# Nanobody substitutions against a cupin domain

The target is a cupin type-2 domain-containing protein from Bacilli.

Target sequence: MIEKDLNQSTIFPIGEKIDNDYFVGDAYLSMLTTQSNPIGNVTFAPNARNNWHTHEGGQILLVIGGEGYYQEEGKVAQRLKAGDVVEIAAGIKHWHGAASDSWFVHLAIVRDPSKGDTTWLEPVSESQYQEANQSK

Starting nanobody, numbered sequentially rather than by an antibody scheme: QVQLQESGGGLVQAGGSLRLSCAASGNTISYYPVGWYRQAPGKEREFVAGIGGGETNYADSVKGRFTISRDNAKNTVYLQMNSLKPEDTAVYYCAARHYILGIEYWGQGTQVTVSS

Predicted starting complex, target first:
Amino acid sequence: MIEKDLNQSTIFPIGEKIDNDYFVGDAYLSMLTTQSNPIGNVTFAPNARNNWHTHEGGQILLVIGGEGYYQEEGKVAQRLKAGDVVEIAAGIKHWHGAASDSWFVHLAIVRDPSKGDTTWLEPVSESQYQEANQSK
Amino acid sequence: QVQLQESGGGLVQAGGSLRLSCAASGNTISYYPVGWYRQAPGKEREFVAGIGGGETNYADSVKGRFTISRDNAKNTVYLQMNSLKPEDTAVYYCAARHYILGIEYWGQGTQVTVSS
Repeated sequence: MIEKDLNQSTIFPIGEKIDNDYFVGDAYLSMLTTQSNPIGNVTFAPNARNNWHTHEGGQILLVIGGEGYYQEEGKVAQRLKAGDVVEIAAGIKHWHGAASDSWFVHLAIVRDPSKGDTTWLEPVSESQYQEANQSK
Repeated sequence: QVQLQESGGGLVQAGGSLRLSCAASGNTISYYPVGWYRQAPGKEREFVAGIGGGETNYADSVKGRFTISRDNAKNTVYLQMNSLKPEDTAVYYCAARHYILGIEYWGQGTQVTVSS
């Protein structure tokens, strides 16, 4: 329900539902460009998030709608809103996704296209996710 | 999800040429960096050539002889192999990795045999 309204109001297309085991809840991806540095528009439904993971080449997130979280292993989760930028260093274990009470839309920019490996790890547990949602 | 199918392999004399094709279905090939890999009997699979982000790269052993290219209209990646040597004999595989999701997809392989 909420995602249909979001799709009609976003700057970029919501794209196709991500269909793999590395996401909890509903998430969507639209590839915007694949030249030089590929960029995707990623949309998370409320409560949706990806698993813990690393990027060999790092990644940049540009938040363009809603509210969500970014968390590195061993650190407090960072609440994100439109206009926020996250630069994810190569090899850092992290996750990101929507807040429990909001959809969340960000661009994902491939920082180093020559190093494309993603290592997907364990799901973010419900208790970890609830703790993250207490961050302001 | 993308499915990949290689074709164009066969038997060729040393010094000859072959063009391999990696046809994609189920998704747009331009959403993926694509690589060619090869595996000779009893050896580990090795990188041959890659295309992605508007750039190409090659293993040292094939530079100047092999050319990778992409035809988005045909949803296909090619490997043009010139000046073939017996040591190029192998099963050649194409593989694609999603730029954002990082998930890899592999074809079934095509045999290239270079006779002396």

All structures and binding outcomes here come from computation, not from measurement.

## 1. Y31W and E104D

The first design changes the binder's Y to W at position 31 and E to D at position 104. Y31, in CDR1, rests against target M31, while E104, in CDR3, lies near the like-charged target D117.

Predicted binding is essentially unchanged, so the starting nanobody remains the parent sequence. W31 still meets target M31, the shorter D104 makes no lasting contact, and binder R97 loses target G116. Keeping an aromatic ring and a negative charge may simply change too little.

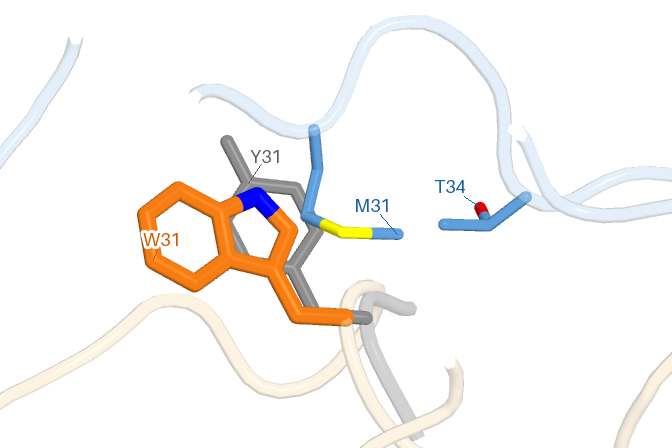
Y to W at position 31 with target M31 and T34; close-ups show the old side chain in gray, the new in orange and target residues in blue. Here and below, any dashes link polar atoms that lie close in one sampled model; the text goes by what most predictions agree on, which may be fewer bonds.

## 2. G53A

G to A at position 53 adds a methyl group to a CDR2 residue that only grazes target S36.

The substitution is expected neither to help nor to hurt, and is dropped. A53 sits against target S36 and P113, so there is room for it, but added contact need not mean a predicted gain.

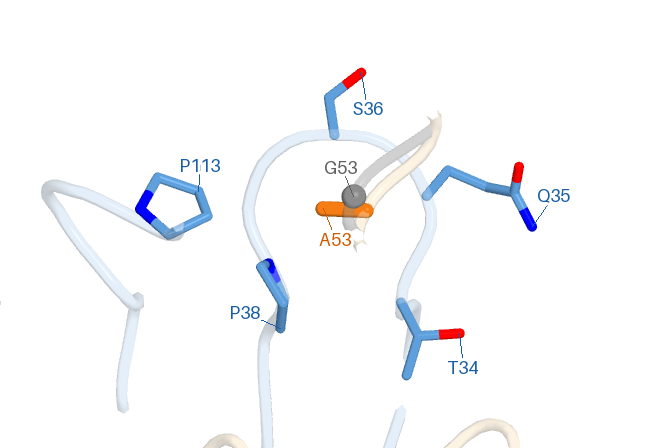
G to A at position 53 with target T34, Q35, S36, P38 and P113.

## 3. Y31G and I100R

Here Y to G at position 31 accompanies I to R at position 100. Both original residues touch target M31, and I100, in CDR3, also reaches L29, G40 and A108.

The pair is predicted to diminish binding and is discarded. No reliable bound arrangement emerges. Losing a ring or putting a charge on a nonpolar strand surface could each be responsible.

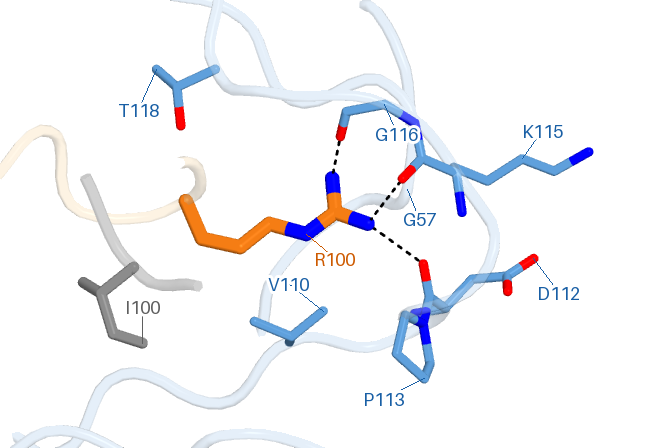
I to R at position 100, drawn with target residues including V110, D112, P113 and T118.

## 4. L101M

The substitution is L to M at position 101 in CDR3. L101 nestles among target I18, F23 and L29, and its backbone hydrogen-bonds to W120.

Binding is predicted to stay about level, and the parent sequence stands. M101 gives up L29, keeps the other contacts and adds a backbone hydrogen bond to target T118. Binder S30 loses its bond to target T34. A flexible hydrophobic chain seems a fair replacement for leucine.

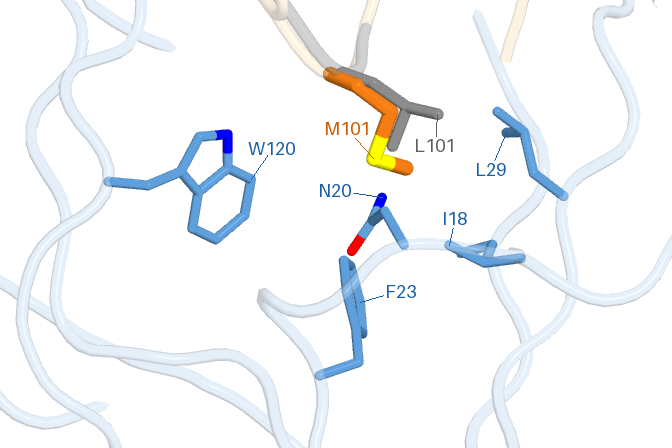
L to M at position 101 with target I18, N20, F23, L29 and W120.

## 5. Y31L and I103L

This design combines Y to L at position 31 with I to L at position 103. Y31 contacts target M31, and I103, in CDR3, lies against target N20 and Y22.

Together they are expected to hurt, and neither is kept. The binder's placement becomes uncertain, so contacts cannot explain the result. Both positions stay hydrophobic, which suggests that shape matters at one or both.

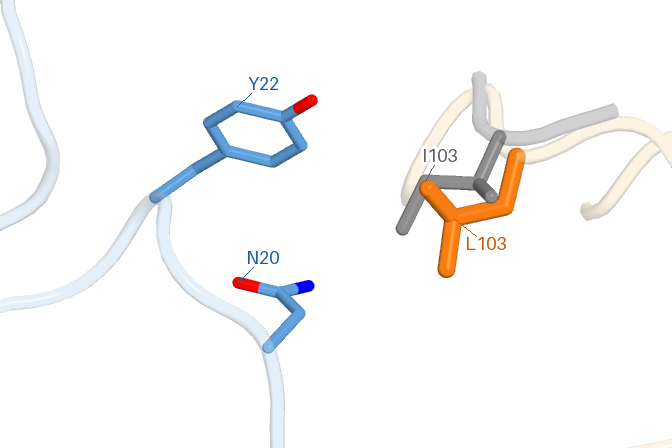
I to L at position 103 with target N20 and Y22.

## 6. T56I and E104R

T to I at position 56 is paired with E to R at position 104. T56, in CDR2, has no lasting target contact, and E104 sits near the negative target D117.

This design is predicted to boost binding greatly and becomes the parent sequence. R104 forms a salt bridge with D117, while I56 still makes no lasting contact. Binder Y99 gains target M31, I100 trades A108 for P38, and the L101 backbone bonds to T118. Binder S30 loses target T34, and I103 loses N20. Turning repulsion into attraction is a plausible explanation, though neither substitution is tested alone.

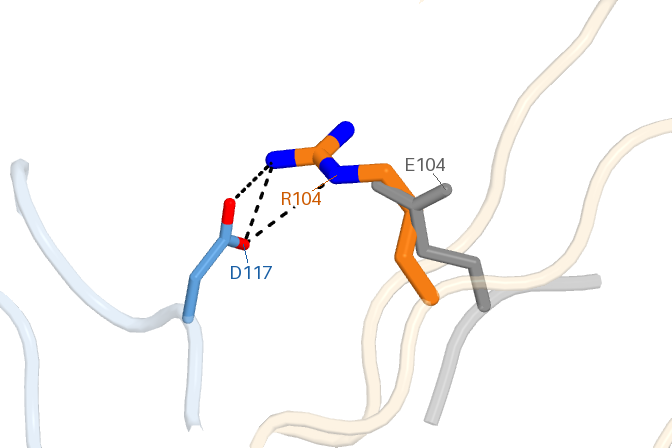
E to R at position 104 with target D117.

## 7. I100V

I to V at position 100 shortens a side chain that now touches target L29, M31, P38, I39 and G40.

The model expects this to hurt, so I100 stays. V100 retains only target M31, and binder Y99 loses its contact with that residue. Valine keeps isoleucine's branching but is probably too short to span the patch.

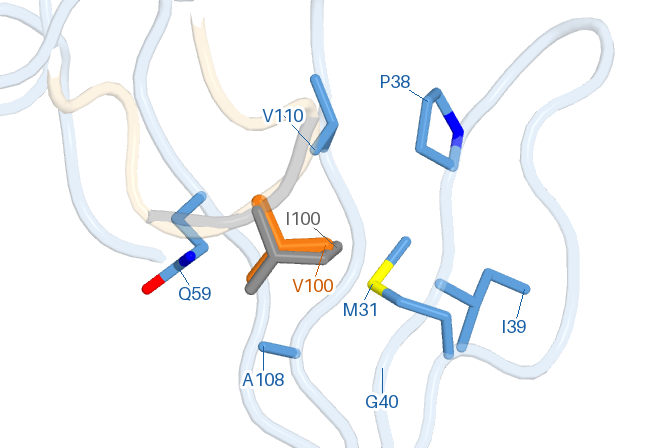
V in place of I at position 100, with target residues including M31, P38, I39 and G40.

## 8. I100L

I to L at position 100 keeps the size but moves the branch point of the residue covering target L29, M31 and P38 through G40.

Binding is predicted to diminish, and isoleucine is retained. L100 touches L29, M31 and A108 but leaves P38 through G40, and binder Y99 again loses target M31. Taken with valine, this suggests that the site selects for both length and shape.

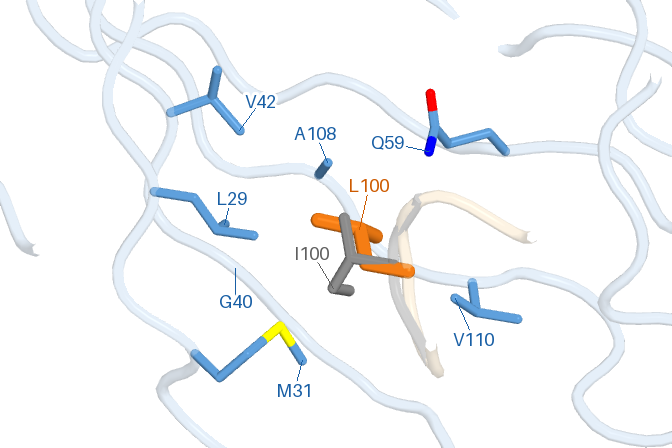
I to L at position 100, with target residues including L29, M31, G40 and A108.

## 9. L101N

Next comes L to N at position 101. In the parent sequence, L101 meets target F23 and L29, with backbone hydrogen bonds to T118 and W120.

The substitution is predicted to diminish binding sharply and is rejected. The model finds no dependable way to seat the binder. Asparagine is near leucine in size, but its polar amide likely suits this greasy site poorly, whereas nonpolar methionine is tolerated.

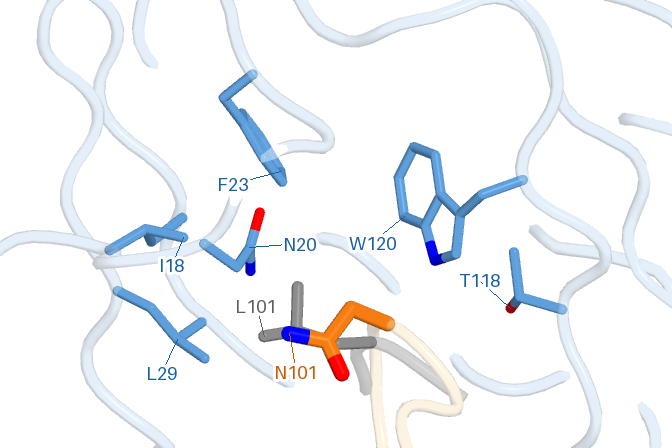
L to N at position 101 with target I18, N20, F23, L29, T118 and W120.

## 10. Y99N

Y to N at position 99 replaces a CDR3 ring that lies across target M31, T34 and P38.

This is expected to hurt, and Y99 stays. N99 reaches only P38, probably because a small amide cannot cover the surface that a broad ring does.

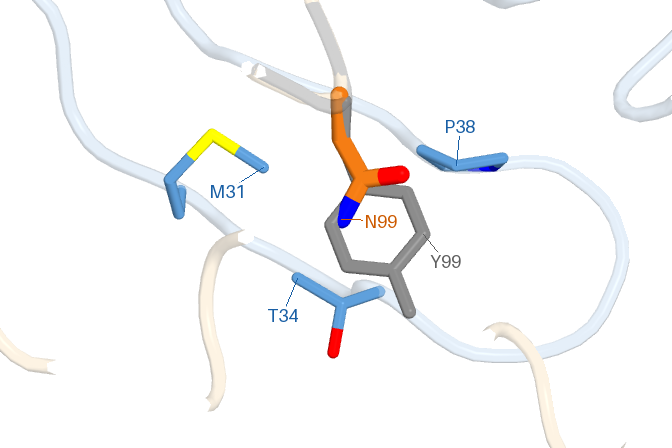
Y to N at position 99 with target M31, T34 and P38.

## 11. L101F

L to F at position 101 enlarges the side chain that rests on target F23 and L29.

Diminished binding is predicted, so the parent sequence is unchanged. F101 keeps those contacts and both backbone bonds, and adds packing against target I18 and W120. However, binder H98 loses target M31 and I100 loses L29. Unlike flexible methionine, the rigid ring may fit only by displacing its neighbours.

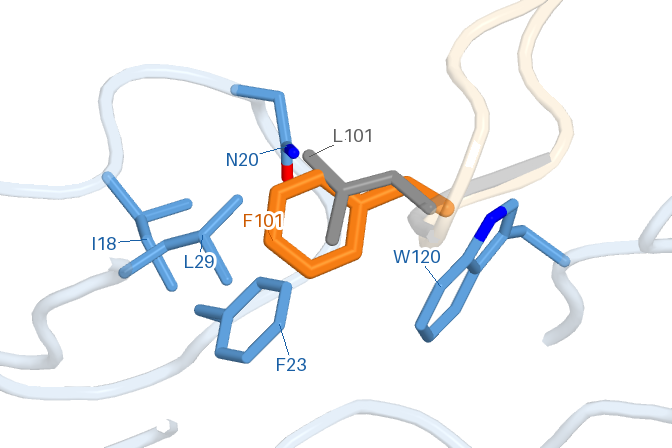
L to F at position 101 with target I18, N20, F23, L29 and W120.

## 12. Y31M and Y99F

The substitutions are Y to M at position 31 and Y to F at position 99. Both tyrosines touch target M31, and Y99 also covers T34 and P38.

The combination is expected to hurt and is set aside. F99 keeps all of tyrosine's partners, and R104 gains packing on target D117. The binder's new methionine only brushes target M31, which binder H98 also loses. Thinner packing there may be the cause, but the missing hydroxyl at 99 cannot be excluded.

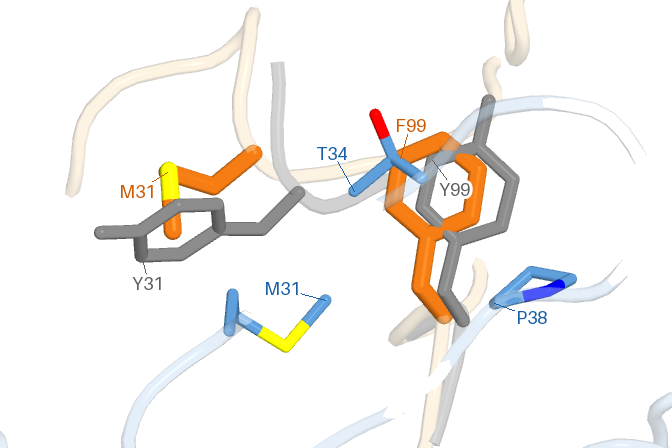
Y to F at position 99 and Y to M at position 31, with target M31, T34 and P38.

## 13. G53A and H98N

G to A at position 53 now joins H to N at position 98. G53 skims target T34, Q35 and S36, while H98, in CDR3, leans on target M31.

A large drop in binding is predicted, and both are discarded. A53 skims T34 and Q35, and N98 leaves M31 and just grazes L29. Binder R97 loses its packing on target D117, and I100 shifts from P38 to A108. Since A53 alone is neutral in the starting nanobody, losing the histidine ring is the likelier cause, although the parent sequence differs.

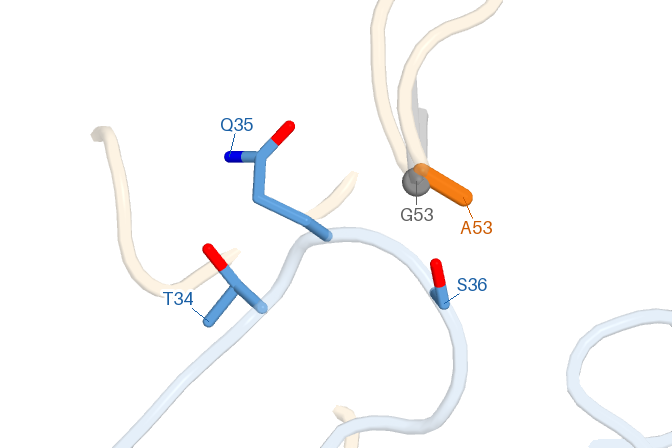
G to A at position 53 with target T34, Q35 and S36.

## 14. R97W and I100Y

This design makes R to W at position 97 and I to Y at position 100. R97, in CDR3, lies along target G116 and D117, and I100 covers L29, M31 and P38 through G40.

The pair is expected to hurt badly and goes no further. W97 keeps only G116, and Y100 settles against target I18, F23, L29, V42 and A108. Binder H98 loses target M31, and I103 loses Y22. The rings may distort CDR3, and a favourable charge near D117 also disappears.

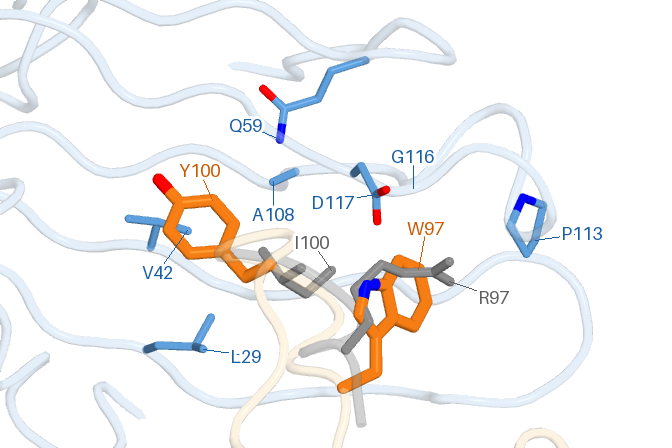
I to Y at position 100 and R to W at position 97, with target residues including L29, V42, A108, G116 and D117.

## 15. R97T and R104K

R to T at position 97 comes with R to K at position 104. R97 rests on target G116 and D117, and R104 forms the salt bridge to D117.

These substitutions are predicted to diminish binding, so both arginines stay. T97 and K104 make only glancing contact with that target loop. Binder Y99 loses target M31, I100 trades P38 for A108, and I103 regains N20. Arginine's reach and broad charged tip may matter at either position or both.

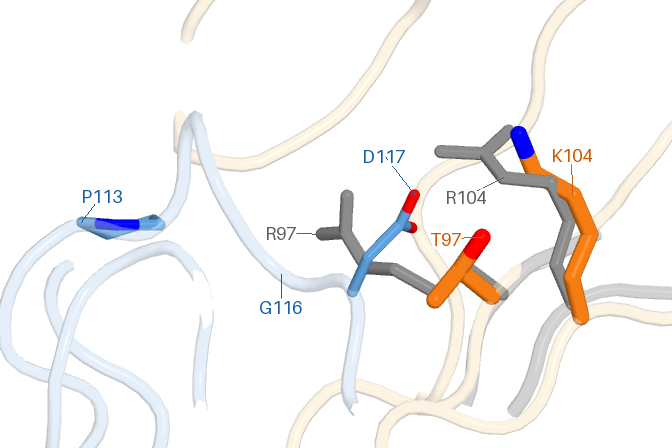
R to T at position 97 and R to K at position 104, with target P113, G116 and D117.

## 16. I29V and G53A

Here I to V at position 29 is combined with G to A at position 53. Binder I29, in CDR1, has no lasting target contact, and G53 skims target T34 through S36.

The design is expected to hurt and is not kept. V29 likewise stays off the target, while A53 makes a backbone hydrogen bond with S36 and touches S36, P38 and P113. Binder H98 loses target M31, and I100 moves from P38 to A108. Gains in CDR2 may come at CDR3's expense, though either substitution could be responsible.

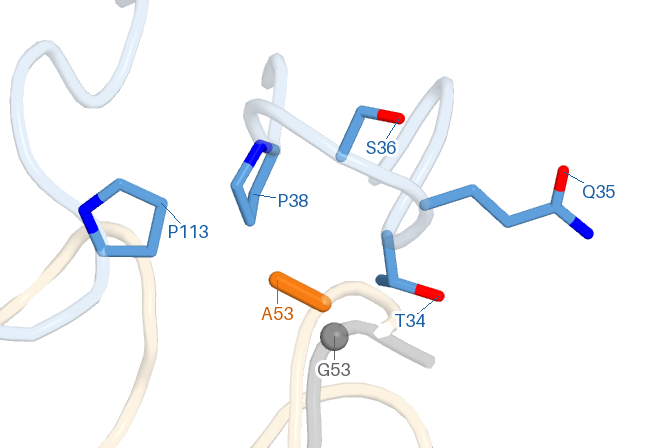
G to A at position 53 with target T34, Q35, S36, P38 and P113.

## 17. Y31F and G54A

Y to F at position 31 accompanies G to A at position 54. Y31 touches target M31, and the backbone of G54, in CDR2, hydrogen-bonds to target Q35.

Binding is predicted to diminish, leaving the parent sequence in place. F31 preserves its contact, but A54 loses the bond. That bond may need a backbone conformation favoured by glycine, although the pairing leaves this unproven.

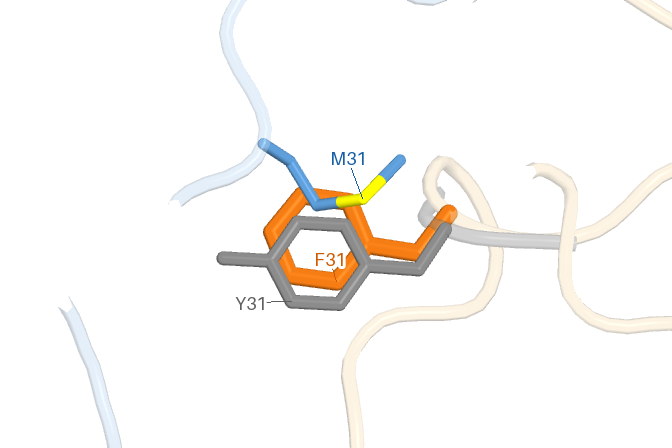
Y to F at position 31 with target M31.

## 18. P33A

P to A at position 33 alters a CDR1 residue with no lasting target contact.

The substitution is predicted to boost binding and is carried forward. A33 makes no lasting contact either, so contacts do not explain the gain. Removing proline's backbone constraint might let the nearby loops settle differently.

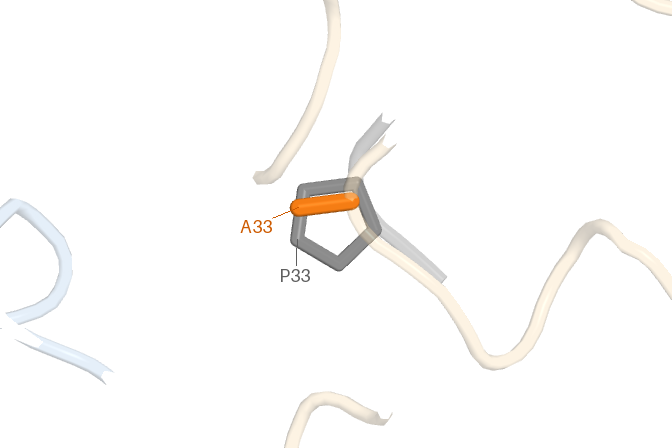
P to A at position 33, with no target residue near enough to be drawn.

## What the predictions favor

The best design carries P to A at position 33, T to I at position 56 and E to R at position 104. It is predicted to bind far better than the starting nanobody, with a confidently modelled interface.

Final sequence: QVQLQESGGGLVQAGGSLRLSCAASGNTISYYAVGWYRQAPGKEREFVAGIGGGEINYADSVKGRFTISRDNAKNTVYLQMNSLKPEDTAVYYCAARHYILGIRYWGQGTQVTVSS

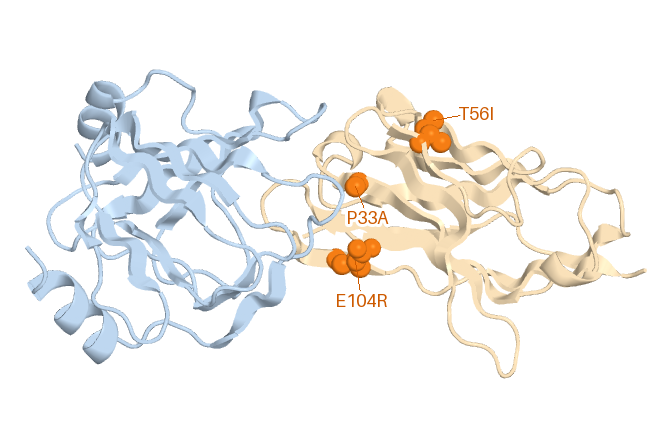
The final complex, with the target in pale blue, the binder in pale orange and side chains that differ from the start as orange spheres.

CDR3 carries most of the interface. The predictions favor isoleucine at binder position 100, spanning target L29, M31 and P38 through G40. Position 101 suits a nonpolar, nonaromatic chain, leucine or methionine, against target I18 and F23. The backbones of binder L101 and G102 hydrogen-bond to the target strand bearing T118 and W120, while I103 rests on target Y22 and W120.

Around target M31, the predictions favor rings at binder positions 31, 98 and 99, though only 99 is tested alone. Near target D117 they favor arginines at 97 and 104, and in CDR2 the glycines at 53 and 54 supply backbone bonds to target S36 and Q35. This evidence also comes mostly from paired substitutions.

The predictions argue against negative charge near target D117, small polar side chains at binder positions 98, 99 and 101, any reshaping of I100, and added bulk that gains contacts while costing neighbouring residues theirs.